Mutating a nanobody against a bacterial MIP18 family-like protein

The target is a bacterial MIP18 family-like domain-containing protein, with this sequence: MSETLEMKPASEEELREALYDVVDPELGIDVVNLGLIYGIHIDDSNVATIDMTLTSAACPLTDVIEDQAKSATDGLVSELRINWVWMPPWGPDKITDDGREQLRALGFNV

The starting nanobody, numbered sequentially along its chain, is: QVQLVESGGGLVQAEGSLRLSCLVSGDIPAKYTMGWYRQAPGKQREFVARIYYHGRENYADSVRGRFTISKDNSKKTLYLQMGSLQPEDTAVYYCRLRDSRAYWGQGTQVTVSS

Predicted starting complex, target first:
Amino acid sequence: MSETLEMKPASEEELREALYDVVDPELGIDVVNLGLIYGIHIDDSNVATIDMTLTSAACPLTDVIEDQAKSATDGLVSELRINWVWMPPWGPDKITDDGREQLRALGFNV
Amino acid sequence: QVQLVESGGGLVQAEGSLRLSCLVSGDIPAKYTMGWYRQAPGKQREFVARIYYHGRENYADSVRGRFTISKDNSKKTLYLQMGSLQPEDTAVYYCRLRDSRAYWGQGTQVTVSS
């Protein structure tokens, strides 16, 4: 049996799947479907850095999103970091088809 | 569309065990991730356990070592084996399946008495 199976480096796909659990608290939609993930980086020490943007500049939301992301990726990485970025500017064209469907179900015109 | 039906909830004494089931039916995608979430009264829904399509398991710290997620692909059923249950594990437990969309079950109540 492998003694270090749980310590294998996380893949970008595994991290993206976990990030579906991270929800924008104002919209109730996950950060992946909102198109807020600009990059996923994993270093040699299994530390993940997520380049993430915002639909608005709300300071309390960053703390909530960071807490959710750390909880969701527990056991996948040695550390999770969020690098908040503004370039390229976020626009509605980054929302996935499933994200638009969820927003429409909530009453948004998208 | 995908339907999820949870079962196996109920009343159990502290230190007891319970096994939850989630039956998946409908147009099941080729690749998906499944998980268990829970919501206690007055609290937000929280992650409990996840199993990726390639079999890697991930657990919240609060349940690691006590709960085991597993699936039986032939029965299209996800399981959560819960051991060493404590009153703080009392919640409605939800099954979730995700490919590009999330599908949720209706939930099953677990109550742990002291």

All structures and binding effects described here are predicted by computation, and none is measured in a laboratory.

Round 1. The binder's T33, in CDR1, rests against the target's E17. What does T33D do?

Result: Predicted binding is greatly reduced, with no reliable bound structure. Aspartate would put a negative charge beside a glutamate, so repulsion is the likely cause. The starting design remains the parent sequence.

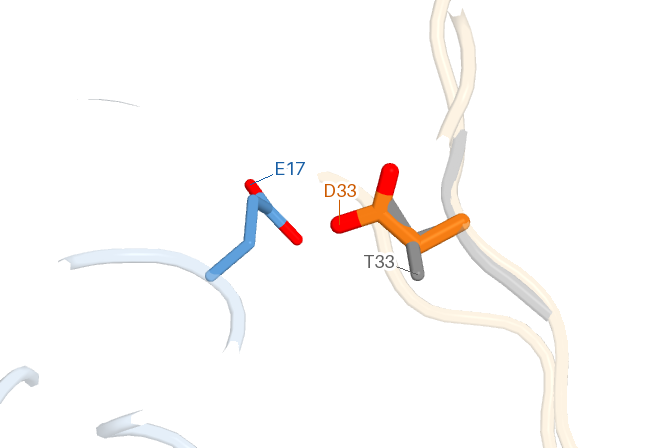
T33D near the target's E17, with the old side chain gray, the new one orange and target residues blue. The close-ups each come from a single predicted structure, whose polar contacts are dashed; the text follows the consensus of the predictions, so the two can differ.

Round 2. In CDR2, Y52 lies against the target's E14, E17 and L76 and hydrogen-bonds to the E14 backbone. How does Y52K fare?

Result: The mutation sharply reduces predicted binding and leaves the pose uncertain. Lysine might seem suited to the glutamates, but it probably cannot replace the broad packing surface of a ring.

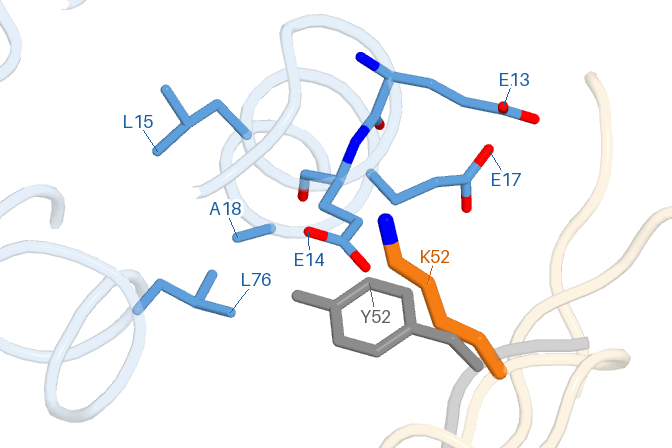
Y52K with the target's E14, E17, A18 and L76.

Round 3. S100, in CDR3, hydrogen-bonds to the target's D98. What follows from S100F?

Result: Predicted binding is much reduced, and no dependable complex emerges. Phenylalanine has no hydroxyl to offer the aspartate and may be too bulky here.

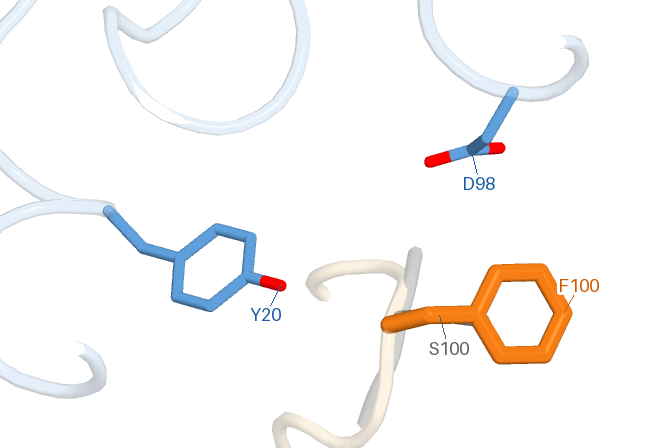
S100F with the target's Y20 and D98.

Round 4. R56, in CDR2, forms a salt bridge with the target's E14 and packs against E14 and L76. What is the effect of R56F?

Result: Again the pose is uncertain and predicted binding is greatly reduced. A ring could in principle cover leucine, but losing the charge pair probably costs more.

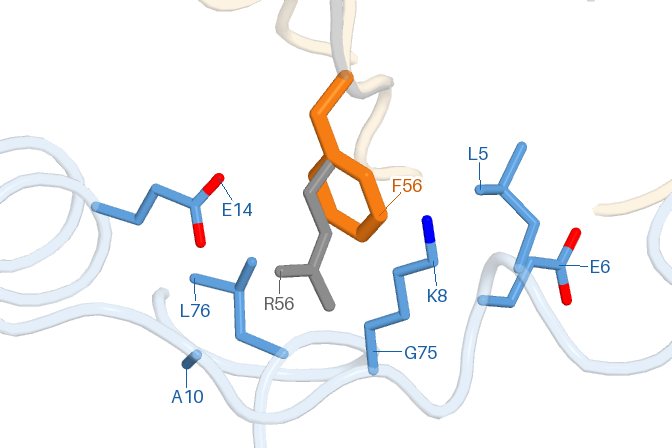
R56F with the target's K8, E14 and L76.

Round 5. Also in CDR2, R50 touches the target's A18 and pairs with its D21. What happens with R50E?

Result: Predicted binding is reduced by a wide margin, without a credible pose. Reversing the charge likely turns attraction to the aspartate into repulsion.

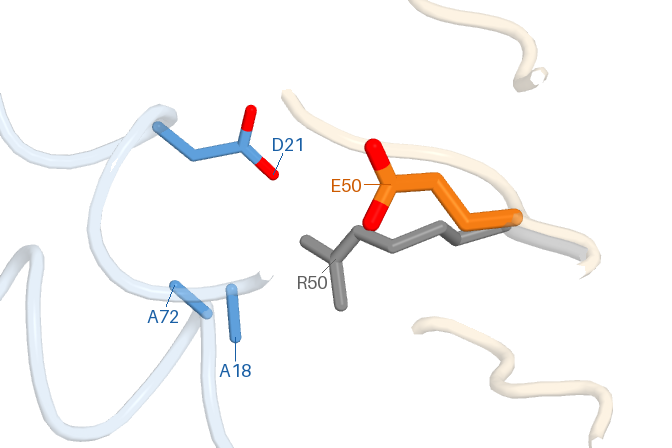
R50E with the target's A18, D21 and A72.

Round 6. The binder's Y52 covers the target's E14, E17 and L76. In CDR3, R98 leans on the target's Y20, which D99 only grazes. How does Y52R+R98F+D99N compare with the parent sequence?

Result: Together they strongly reduce predicted binding, and the nanobody is not reliably placed. Losing the ring at 52 may contribute, as in round 2, but the three effects cannot be separated.

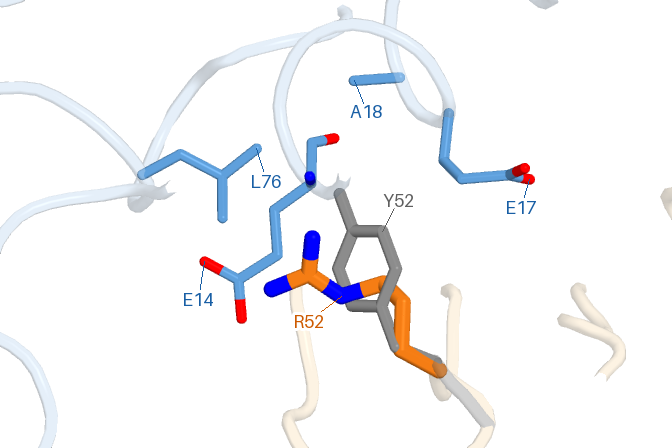
Y52R with the target's E14, E17, A18 and L76.

Round 7. Near Y52 in CDR2, H54 packs against and hydrogen-bonds to the target's E14, while N58 bonds to the target's D74 backbone and touches L76. What does Y52R+H54Y+N58L do?

Result: Predicted binding is far reduced, with no trustworthy pose. The ring at 52 is gone again, and leucine cannot make asparagine's side-chain hydrogen bonds. Either loss could matter, as could the larger residue at 54.

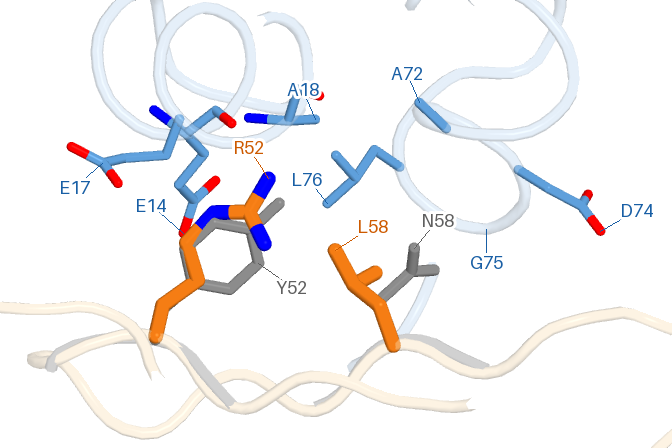
Y52R and N58L with the target's E14, E17, D74 and L76.

Round 8. Y53, in CDR2, touches and hydrogen-bonds to the target's E13, and the binder's S100 bonds to the target's D98. What comes of Y53F+S100R?

Result: The pair reduces predicted binding and leaves the pose unresolved. Both hydroxyls are lost, and arginine may be too long for position 100 despite its complementary charge. Neither mutation can be singled out.

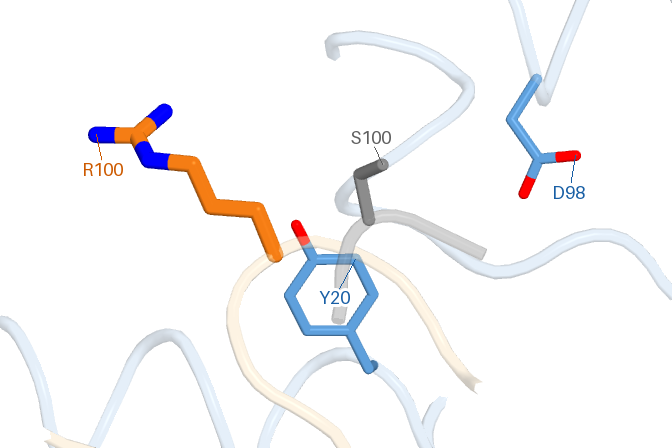
S100R with the target's Y20 and D98.

Round 9. The binder's R50 pairs with the target's D21, while its R98 and, marginally, D99 meet the target's Y20. How does R50H+R98Y+D99H fare?

Result: Predicted binding is reduced, and the complex is uncertain. Removing two arginines from an acidic interface is a plausible cause, since histidine is shorter and mostly uncharged.

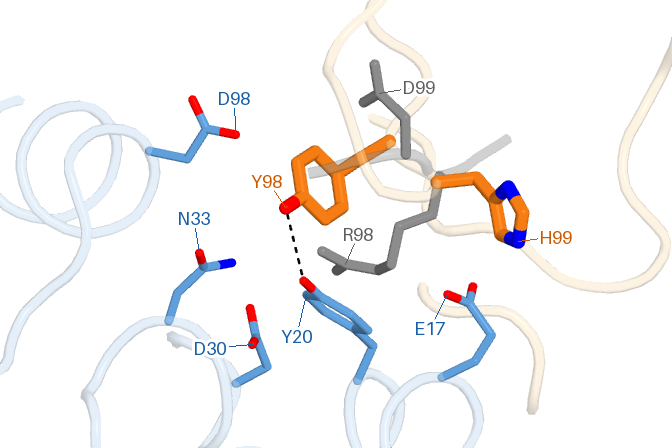
R98Y and D99H with the target's E17, Y20, N33 and D98.

Round 10. The binder's Y52 bonds to the target's E14 backbone and packs against E14, E17 and L76. What is the effect of Y52F?

Result: Predicted binding is greatly improved, and this variant becomes the parent sequence. F52 keeps all three packing partners without the hydrogen bond. The ring therefore seems to be what counts. The contacts do not explain the size of the gain, though a partly buried hydroxyl may cost more than its bond returns.

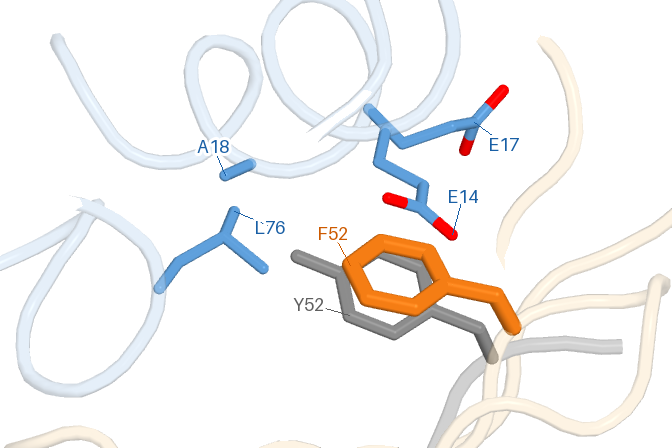
Y52F with the target's E14, E17, A18 and L76.

Round 11. In CDR3, R96 forms a salt bridge with the target's D21. The binder's R101 packs against the target's D98 and pairs with the target's E101. What does R96K+R101L do?

Result: The combination improves predicted binding, and both mutations are carried forward. K96 keeps the bridge to D21, while L101 finds no lasting partner. The binder's R98 gains a salt bridge to the target's E17, but its K31 loses one to E13 and its S100 loses the bond to D98. These shifts do not clearly account for the improvement.

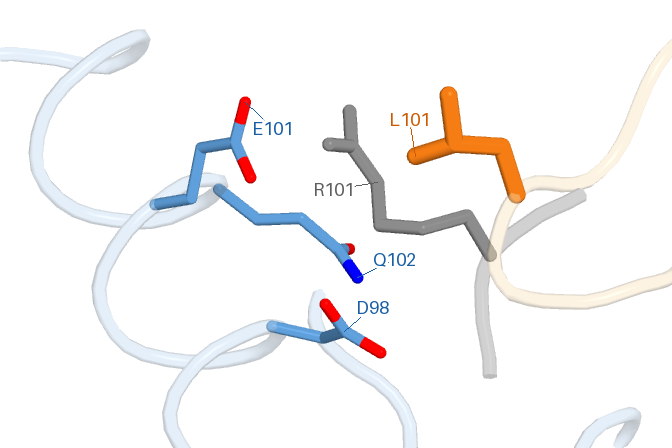
R101L with the target's D98, E101 and Q102.

Round 12. The binder's R56 now bonds to the backbone of the target's K8 and P9 as well as pairing with E14. Its R98 pairs with the target's E17 and touches Y20. What follows from R56Y+R98Q?

Result: Predicted binding is heavily reduced, with no convincing pose. Two salt bridges are given up at once, and round 4 suggests that losing R56 could be enough.

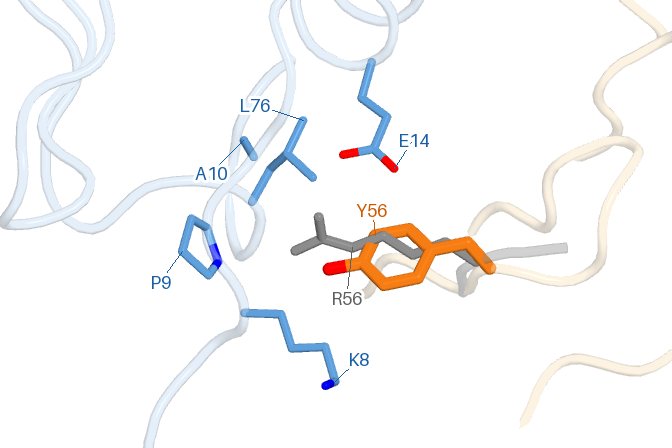
R56Y with the target's K8, P9, E14 and L76.

Round 13. The binder's R50 contacts the target's A18, D21 and A72 backbone. F52 covers the target's E14, E17 and L76, and Y53 bonds to its E13. How does R50K+F52Y+Y53S compare?

Result: No reliable complex forms, and predicted binding is greatly reduced. F52Y undoes the favorable mutation of round 10, which likely explains part of this. Lysine at 50 keeps the charge but may not reach both polar partners, and the smaller residue at 53 may add to the loss.

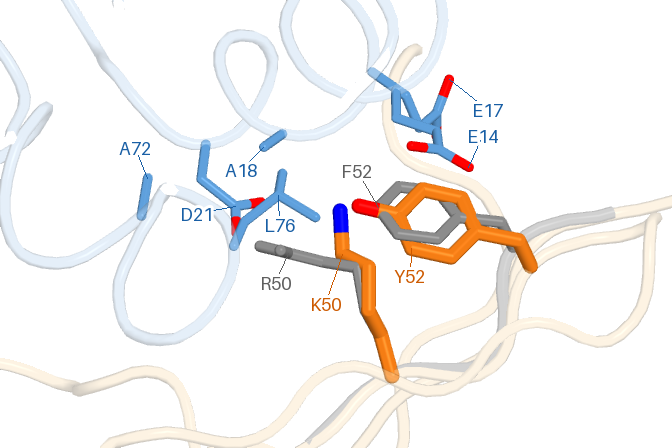
F52Y and R50K with the target's E14, E17, D21, A72 and L76.

Round 14. In the parent sequence, H54 only brushes the target's E13, and neither E57 in CDR2 nor L101 in CDR3 has a stable target contact. What happens with H54S+E57L+L101R?

Result: Predicted binding is improved, and all three mutations enter the parent sequence. S54 hydrogen-bonds to the target's E14, and the restored R101 forms salt bridges with the target's D98 and E101. L57 makes no steady contact, though removing a negative charge may help near an acidic target.

Elsewhere, the binder's F52 reaches the target's A18, and the backbones of its Y53 and S100 bond to the target's E17 and N33. The binder's T33 and R98 lose their packing and salt bridge, respectively, with E17, and its D61 stops packing on the target's D74. The new polar contacts plausibly outweigh these losses, but no single mutation can take the credit.

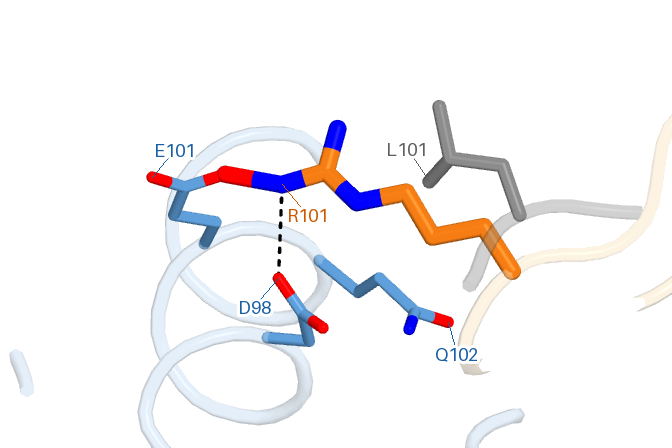
L101R with the target's D98, E101 and Q102.

Round 15. The binder's R50 and R56 pair with the target's D21 and E14, respectively, and both also bond to the target's backbone. What is the effect of R50Y+R56M?

Result: These mutations greatly reduce predicted binding and leave no dependable pose. Neutral side chains cannot make either salt bridge, a likely cause that fits the earlier losses at both positions.

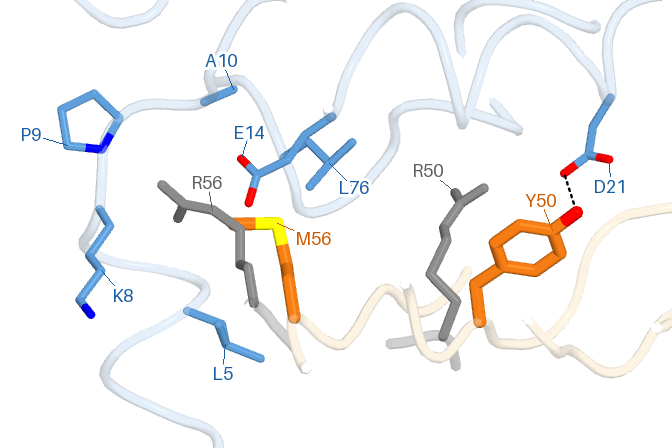
R56M and R50Y with the target's K8, P9, E14 and D21.

Round 16. The backbone of the binder's Y53 bonds to the target's E17, and K96 pairs with the target's D21. What does Y53D+K96R do?

Result: Predicted binding is reduced, so the parent sequence stays. R96 bridges to both E17 and D21, and the binder's K31, T33 and R98 gain contacts with the target's E13 or E17. However, D53 sits close to the like-charged E13, and F52 loses A18. Repulsion may outweigh the added contacts, although the two mutations are not tested apart.

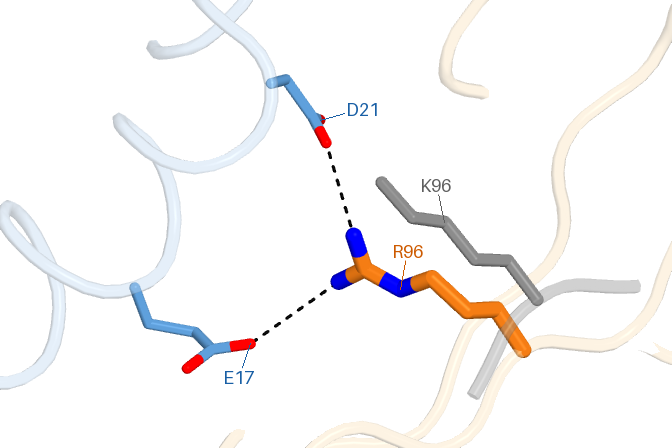
K96R with the target's E17 and D21.

The best design comes from round 14 and carries Y52F+H54S+E57L+R96K, with position 101 back to arginine. Its interface is modelled with confidence, and its predicted binding is greatly improved over the start. Its sequence is: QVQLVESGGGLVQAEGSLRLSCLVSGDIPAKYTMGWYRQAPGKQREFVARIFYSGRLNYADSVRGRFTISKDNSKKTLYLQMGSLQPEDTAVYYCKLRDSRAYWGQGTQVTVSS

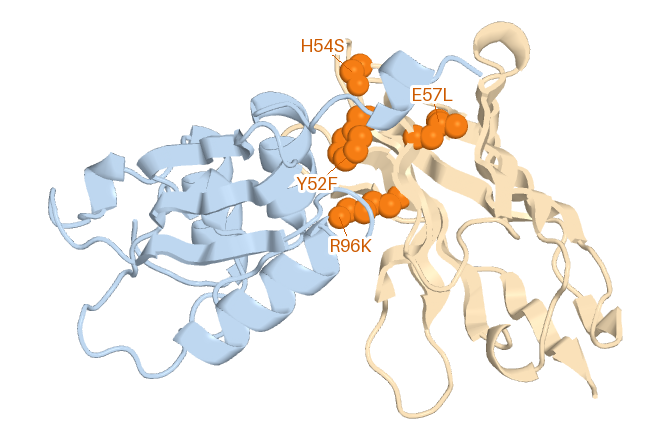
The final complex, with the target pale blue, the binder pale orange and side chains that differ from the start as orange spheres.

The predictions favor a binder that meets this acidic surface with well-placed positive charges around an aromatic ring. Phenylalanine at binder position 52, covering the target's E14, E17, A18 and L76, gives the only improvement traced to a single mutation. Arginines at 50 and 56 pair with the target's D21 and E14 and also bond to its backbone, and every variant replacing either has reduced predicted binding. K96 and the framework's Y37 also engage D21, while the binder's R98 rests on the target's Y20. R101 reaches the target's D98 and E101, though round 11 suggests it is not essential.

Small polar side chains complete the modelled interface, with the binder's T33, S54, N58 and S100 bonding to the target's E17, E14, D74 backbone and D98, respectively. The predictions disfavor acidic residues at binder positions 33, 50 and probably 53, bulky ones at 100, and lysine or arginine in place of the ring at 52, even with glutamates close by.